# Side-chain changes in a minibinder against a DUF3870 protein

Target, a bacterial DUF3870 domain-containing protein: MATKRKNPLGGGKMKPAKDVIYVVGHARLPSETTAKQVYEILSLGLALDRETKRILEVSCTTLPPYGNEFIRELLLGKKIDEDFKTIGEEIRSHYICRTRNALLAALEDLLKRLREHEKRT

Starting binder, 92 residues: SASDFKKLMKRIKDFMKAIISGSITDIDDPEKGYDKFYDNFDRVSDALYAELADGGGISESEIEEIFALEDQAFDKLFDAFILIQEKYLKQQ

Computed backbone of the complex, before any changes:
């Protein structure tokens, strides 16, 4: 098979929206091209199983191409709330990049948004 | 401008060292410490790019020190955030 690499969660279509929520965390990145002309925003998006909070899909802006896949492999299958410490430790140990802190900040922002959503429901 | 840059860098380094030593993370709300750190990070980035645009003489060792302090301060605040989340999960 030409592409044996599949999404670890089974690929194809996502679960119906009823069982899945999509949460996005944001953090600023300083622009290295010119002072203060444009701040880039790192956006970390997670598709979560509504009941278990298990990470079903990962996407992140502004990472290098392999970096996006690498972070995805670190996070897939973990529970964003229960495994938050492990997720943070994996990133700090394995993601050696100037965008590391922005990624961690986006994770914090994402969890805050999830908690705010849970308080309303 | 060079004098202002050095003053700003010293204040930011001192702030990051205070986070690292635990002087600030003893507050009841580590998220406020994080927000204050993030605001200072933006100011560091602005000051660094302004100095580079002016052809300033920031040394490689100063850049490395700033980034090392930044990483350590983020780690400290991230650990505090983890503790808040663990407490939240216990109350569920």
């Amino acid at each position: 098979m030409a592409t044996k690499r599949k999404n670890p969660l089974g690929g194809g279509k996502m679960k119906p929206a009823k069982d899945v929520i999509y949460v996005v965390g944001h953090a600023r990145l300083p622009s290295e091209t010119t002072a203060k002309q444009v701040y880039e925003i790192l956006s970390l998006g997670l598709a979560l199983d509504r009941e278990t909070k298990r990470i079903l899909e990962v996407s992140c802006t502004t990472l290098p191409p392999y970096g996006n896949e690498f972070i995805r492999e670190l996070l897939l299958g973990k529970k964003i709330d229960e495994d938050f410490k492990t997720i943070g430790e994996e990133i700090r140990s394995h993601y050696i990049c100037r965008t590391r802190n922005a990624l961690l900040a986006a994770l914090e922002d994402l969890l805050k948004r999830l908690r705010e959503h849970e308080k309303r429901t | 401008s060079a004098s202002d840059f050095k003053k700003l860098m010293k204040r930011i380094k001192d702030f990051m060292k205070a986070i690292i030593s635990g002087s600030i993370t003893d507050i009841d709300d580590p998220e406020k410490g994080y927000d204050k750190f993030y605001d200072n990070f933006d100011r560091v980035s602005d000051a660094l790019y302004a100095e580079l645009a002016d052809g300033g003489g920031i040394s490689e060792s100063e850049i490395e020190e700033i980034f090392a302090l930044e990483d350590q301060a983020f780690d400290k605040l991230f650990d505090a955030f983890i503790l808040i989340q663990e407490k939240y999960l216990k109350q569920q």

The starting binder met the target through helices 2 and 3. Helix 3 lay against a helical surface that included target F84, G88, L104 and L111, bordered by target R92, R100 and R115. Helix 2 reached target R28, on a strand, and the following loop. All structures and effects came from computation, and none was measured by experiment. Each mutant was made from, and compared with, the best design so far, called the reference.

## 1. F81L

F81L was disfavored by the calculation. In binder helix 3, F81 had packed against target F84, E108, L111 and K112, whereas leucine reached only E108. New contacts formed elsewhere, including a salt bridge from binder E31 to target K112, but the smaller side chain apparently left too much of this surface uncovered.

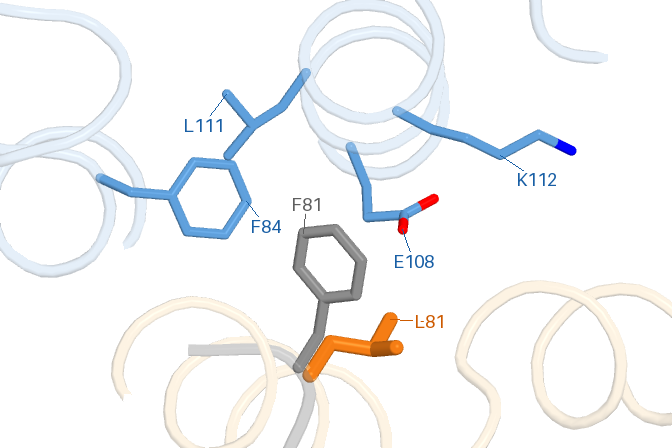
F81L beside target F84, E108, L111 and K112, with the old side chain gray, the new one orange and target residues blue. Only one of the repeated predictions is pictured each time, with dashes for its possible hydrogen bonds; the description keeps to bonds found in a majority of the models.

## 2. E86F

The predicted effect of E86F was strongly negative. Binder E86, in helix 3, had only grazed target K85, yet with phenylalanine there the complex could not be modelled with confidence. Removing an acid near a lysine may have mattered, but so marginal a contact does not explain the result.

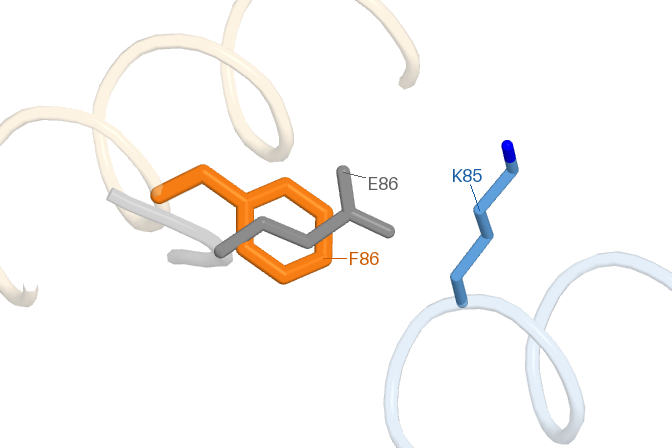
E86F beside target K85.

## 3. S45V

S45V produced a much better predicted binder and became the reference. In binder helix 2, serine had brushed target P30, while valine made no persistent contact with the target. Elsewhere, binder E70 gained a salt bridge to target R98. The benefit was probably indirect, perhaps through a change in how the binder's helices packed.

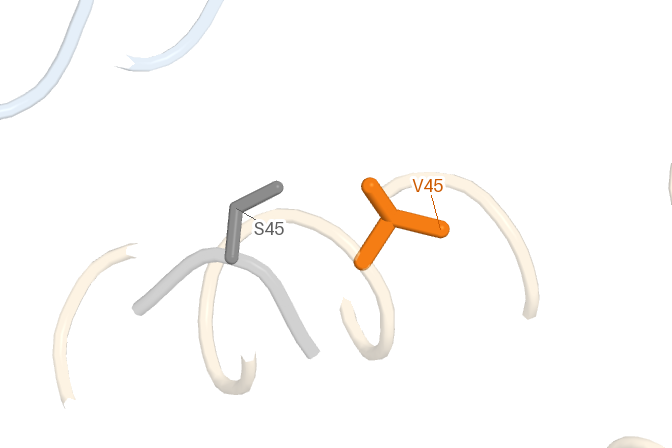
S45V, with the old binder laid onto the new pose and no target residue close enough to draw.

## 4. Y49F

The calculation strongly disfavored Y49F. Binder Y49, in helix 2, had packed against target P30 and hydrogen-bonded to target R98. Phenylalanine, which lacks the hydroxyl, lay against target E32, T33 and T34 instead. Salt bridges from binder D46 to target R28 and from binder D71 to target R98 were lost, though others formed. The hydroxyl may have helped hold the ring in place.

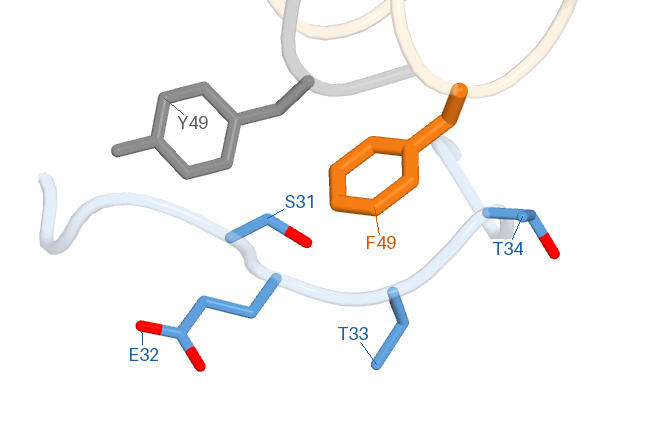
Y49F near target S31, E32, T33 and T34, with the old binder laid onto the new pose.

## 5. E70Y

E70Y gave a far poorer predicted binder. In binder helix 3, the salt bridge from E70 to target R98 gave way to tyrosine packing against target N101. The binder shifted, separating its D46 from target R28 and its Y49 from target P30 and R98. The acid thus appeared to help position the neighboring helix as well.

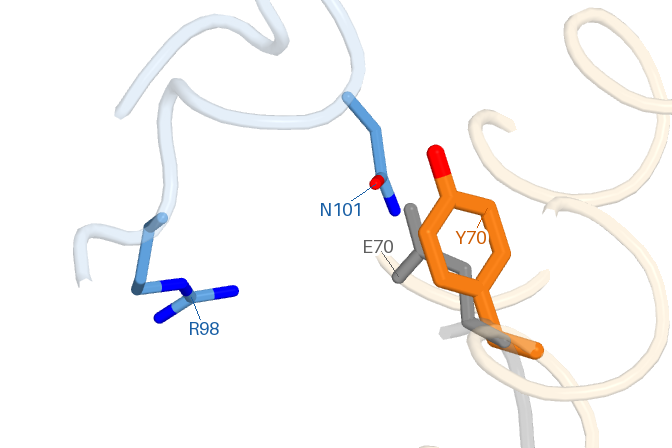
E70Y beside target R98 and N101.

## 6. F78R

F78R had a large negative predicted effect. Binder F78, in helix 3, had nestled among target F84, G88, R92, L104 and E108, and the mutant yielded no reliable binding arrangement. A flexible, charged side chain was probably a poor substitute for a nonpolar ring in this partly hydrophobic hollow.

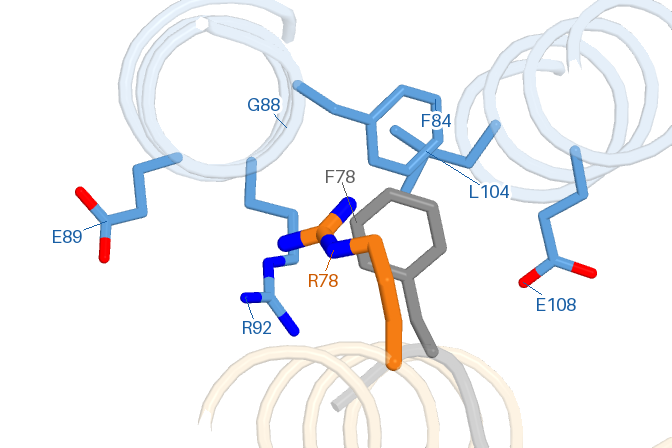
F78R laid onto the earlier design's pose, among target F84, G88, R92, L104 and E108.

## 7. Q85F

Q85F was heavily disfavored by the calculation. Binder Q85, in helix 3, had both packed against target L111 and hydrogen-bonded to target R115. With phenylalanine, the binder's placement became uncertain. The ring might have suited the leucine, but it could not replace the amide's hydrogen bond and may have been too bulky.

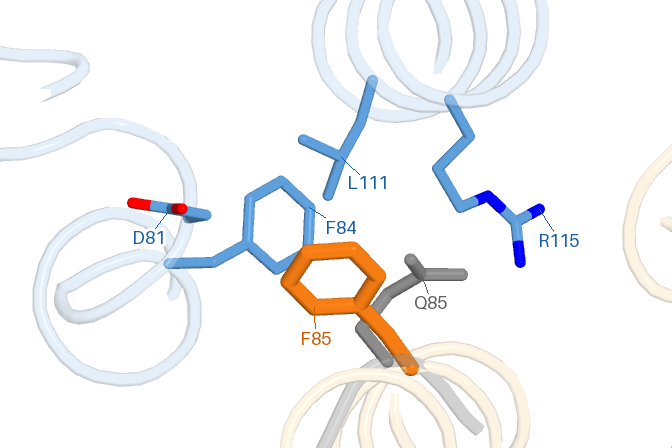
Q85F near target D81, F84, L111 and R115.

## 8. Y49W

With Y49W, the predicted effect was sharply negative. Tryptophan only skimmed target E32 and kept neither the tyrosine's packing against target P30 nor its hydrogen bond to target R98. Binder E70 and D71 also lost their salt bridges to that arginine. As with phenylalanine, an aromatic ring alone seemed insufficient.

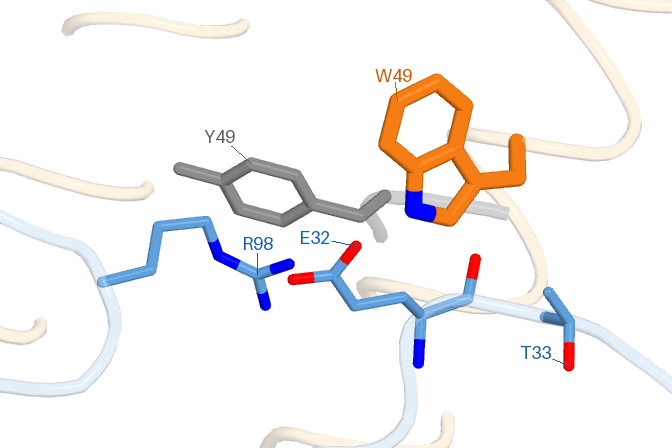
Y49W near target E32, T33 and R98, with the old binder laid onto the new pose.

## 9. E70D

E70D made a much poorer predicted binder. Glutamate had formed a salt bridge with target R98, but aspartate gave no trustworthy model of the complex, although it kept the charge. Together with E70Y, this suggested that the position needed both a carboxylate and the reach of the longer side chain.

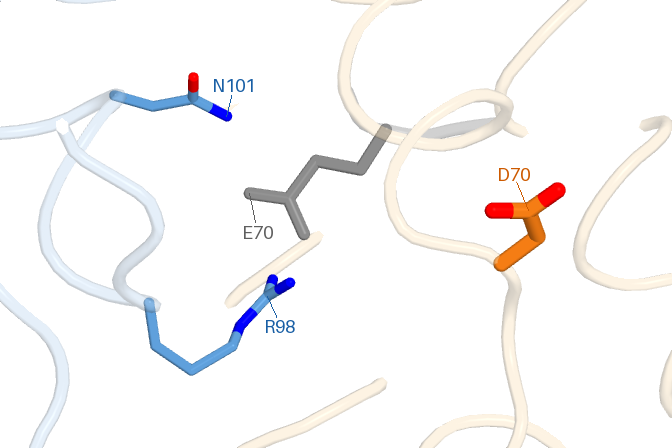
E70D laid onto the earlier design's pose, near target R98 and N101.

## 10. F74Y

The predicted effect of F74Y was strongly negative. Binder F74, in helix 3, had rested on target N101, L104 and A105, and tyrosine retained only N101. Binder F78 also lost its packing against target R92, and new contacts from helix 2 did not compensate. The added hydroxyl probably fitted poorly against the nonpolar leucine and alanine.

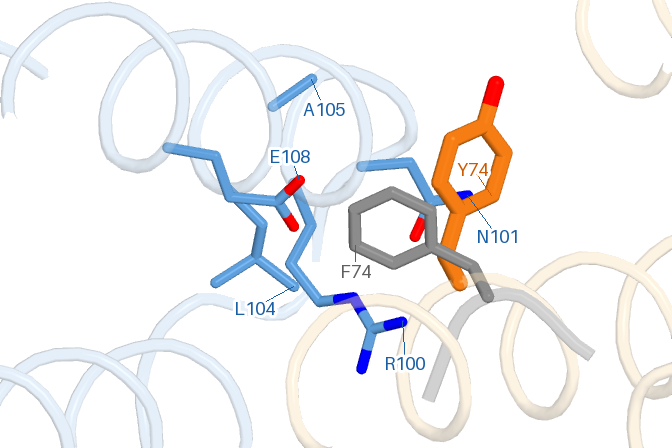
F74Y near target R100, N101, L104, A105 and E108.

## 11. Y49L

Y49L was strongly disfavored by the calculation. Leucine packed against target T33 in place of the tyrosine's contacts with target P30 and R98. The binder moved, its F67 and E70 left target R98, and its D46 left target R28. Phenylalanine, tryptophan and leucine had each weakened the network around R98, suggesting that it depended on tyrosine's shape and hydroxyl together.

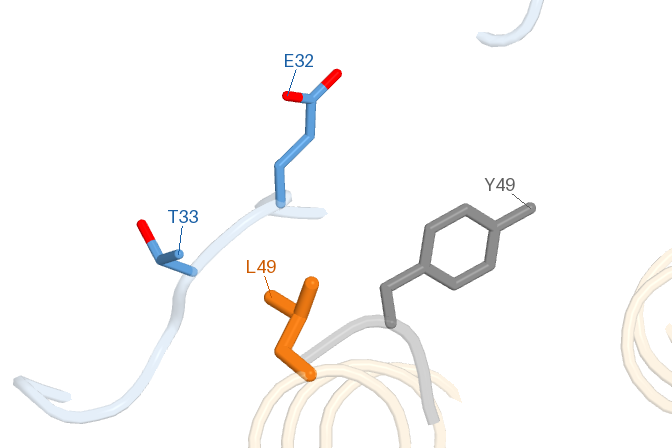
Y49L near target E32 and T33, with the old binder laid onto the new pose.

## 12. F78Y

F78Y resulted in a far poorer predicted binder. The mutant could not be placed confidently, although it only added a hydroxyl to the ring lying among target F84, G88, R92, L104 and E108. Tyrosine and arginine are both longer and more polar than phenylalanine, and the hollow may have had little room for either.

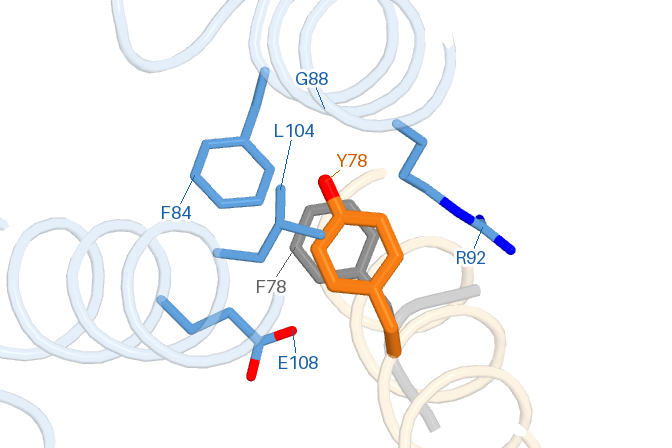
F78Y among target F84, G88, R92, L104 and E108.

## 13. D71E

For D71E, the predicted effect was large and negative. Binder D71, in helix 3, had formed a salt bridge with target R98 and a hydrogen bond with target N101. Glutamate made only glancing contact with target R100 and N101, and binder Y49 lost its hold on target P30 and R98. The extra methylene probably carried the carboxylate out of position.

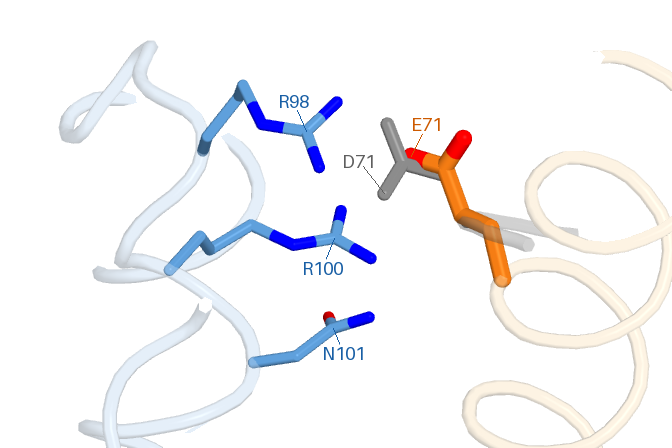
D71E beside target R98, R100 and N101.

## 14. D79Y

The calculation heavily disfavored D79Y. Binder D79, in helix 3, had formed a salt bridge with target R92, and no dependable complex emerged with tyrosine. Loss of the charge pairing was a likely cause, though the ring's bulk could also have contributed.

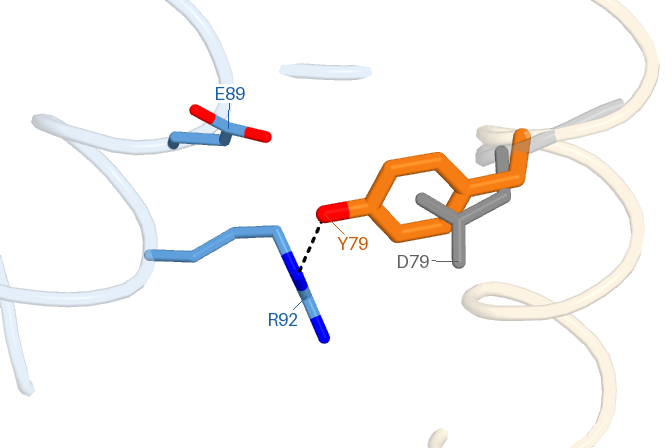
D79Y near target E89 and R92.

## 15. Y38K

Y38K was favored by the calculation and became the reference, retaining S45V. In binder helix 2, tyrosine had by this stage only brushed target E108, and lysine made similarly faint contact with target A105 and E108. Binder D46 gained packing against target Y39, while binder D42 lost a salt bridge to target R28. Attraction between lysine and E108 may have helped, but the contacts did not clearly explain the gain.

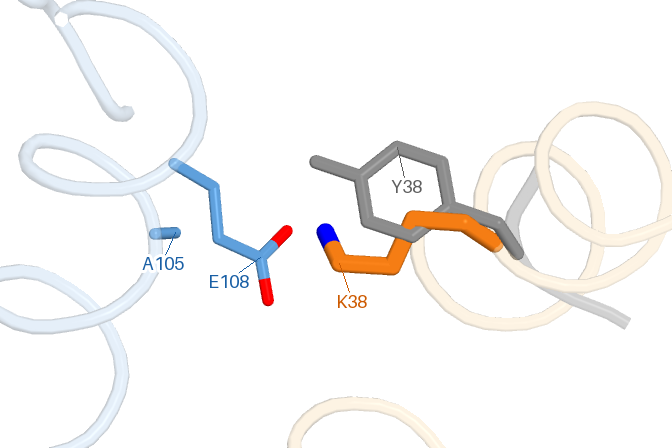
Y38K near target A105 and E108.

## 16. K6E

The predicted effect of K6E was essentially neutral, and the change was not kept. Neither residue at this position in binder helix 1 made lasting contact with the target, which probably explains why reversing the charge was tolerated. Binder D46 lost its packing against target Y39 at no evident cost.

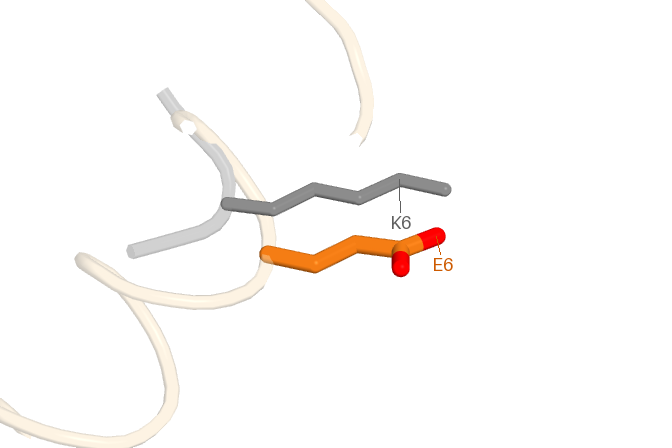
K6E, with no target residue close enough to draw.

## 17. I82R

I82R gave a much poorer predicted binder. Binder I82, in helix 3, had packed against target F84 and K85, whereas the arginine mutant had no well-defined position on the target. The change likely gave up hydrophobic packing while bringing a positive charge near target K85 and R92.

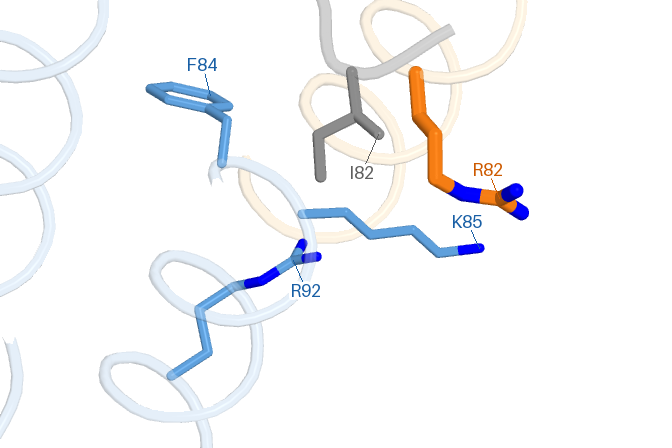
I82R laid onto the earlier design's pose, near target F84, K85 and R92.

## The final design and what the target favored

The best design overall was Y38K/S45V, a far better predicted binder than the starting design, with a confidently modelled interface.

Final binder: SASDFKKLMKRIKDFMKAIISGSITDIDDPEKGYDKFKDNFDRVVDALYAELADGGGISESEIEEIFALEDQAFDKLFDAFILIQEKYLKQQ

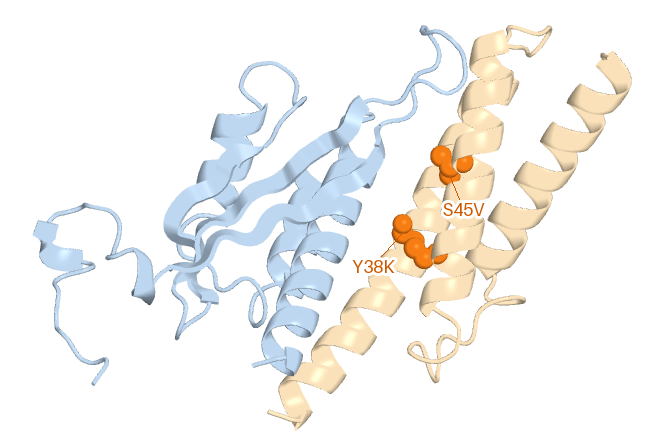
The final complex, with the target pale blue, the binder pale orange and the side chains changed from the start as orange spheres.

The predictions favored a nonpolar strip on binder helix 3, with phenylalanine at 74, 78 and 81 and isoleucine at 82, covering the surface around target F84, G88, L104 and A105. Beside it, glutamine was preferred to phenylalanine at binder position 85.

They also favored acids of the right length opposite the target's arginines. Target R98 was best served by glutamate at binder position 70 and aspartate at 71, together with the hydrogen-bonding tyrosine at 49. Target R92 paired with binder D79 and D75, although the latter was not varied.

The gains came from helix 2 positions with little direct contact, valine at 45 and lysine at 38, so the interface margins appeared worth exploring, though not at the cost of putting phenylalanine in place of binder E86. The predictions argued against adding hydroxyls at 74 or 78, placing arginine at 78 or 82, shrinking F81, replacing Y49, swapping E70 or D79 for an aromatic residue, and exchanging glutamate and aspartate next to target R98.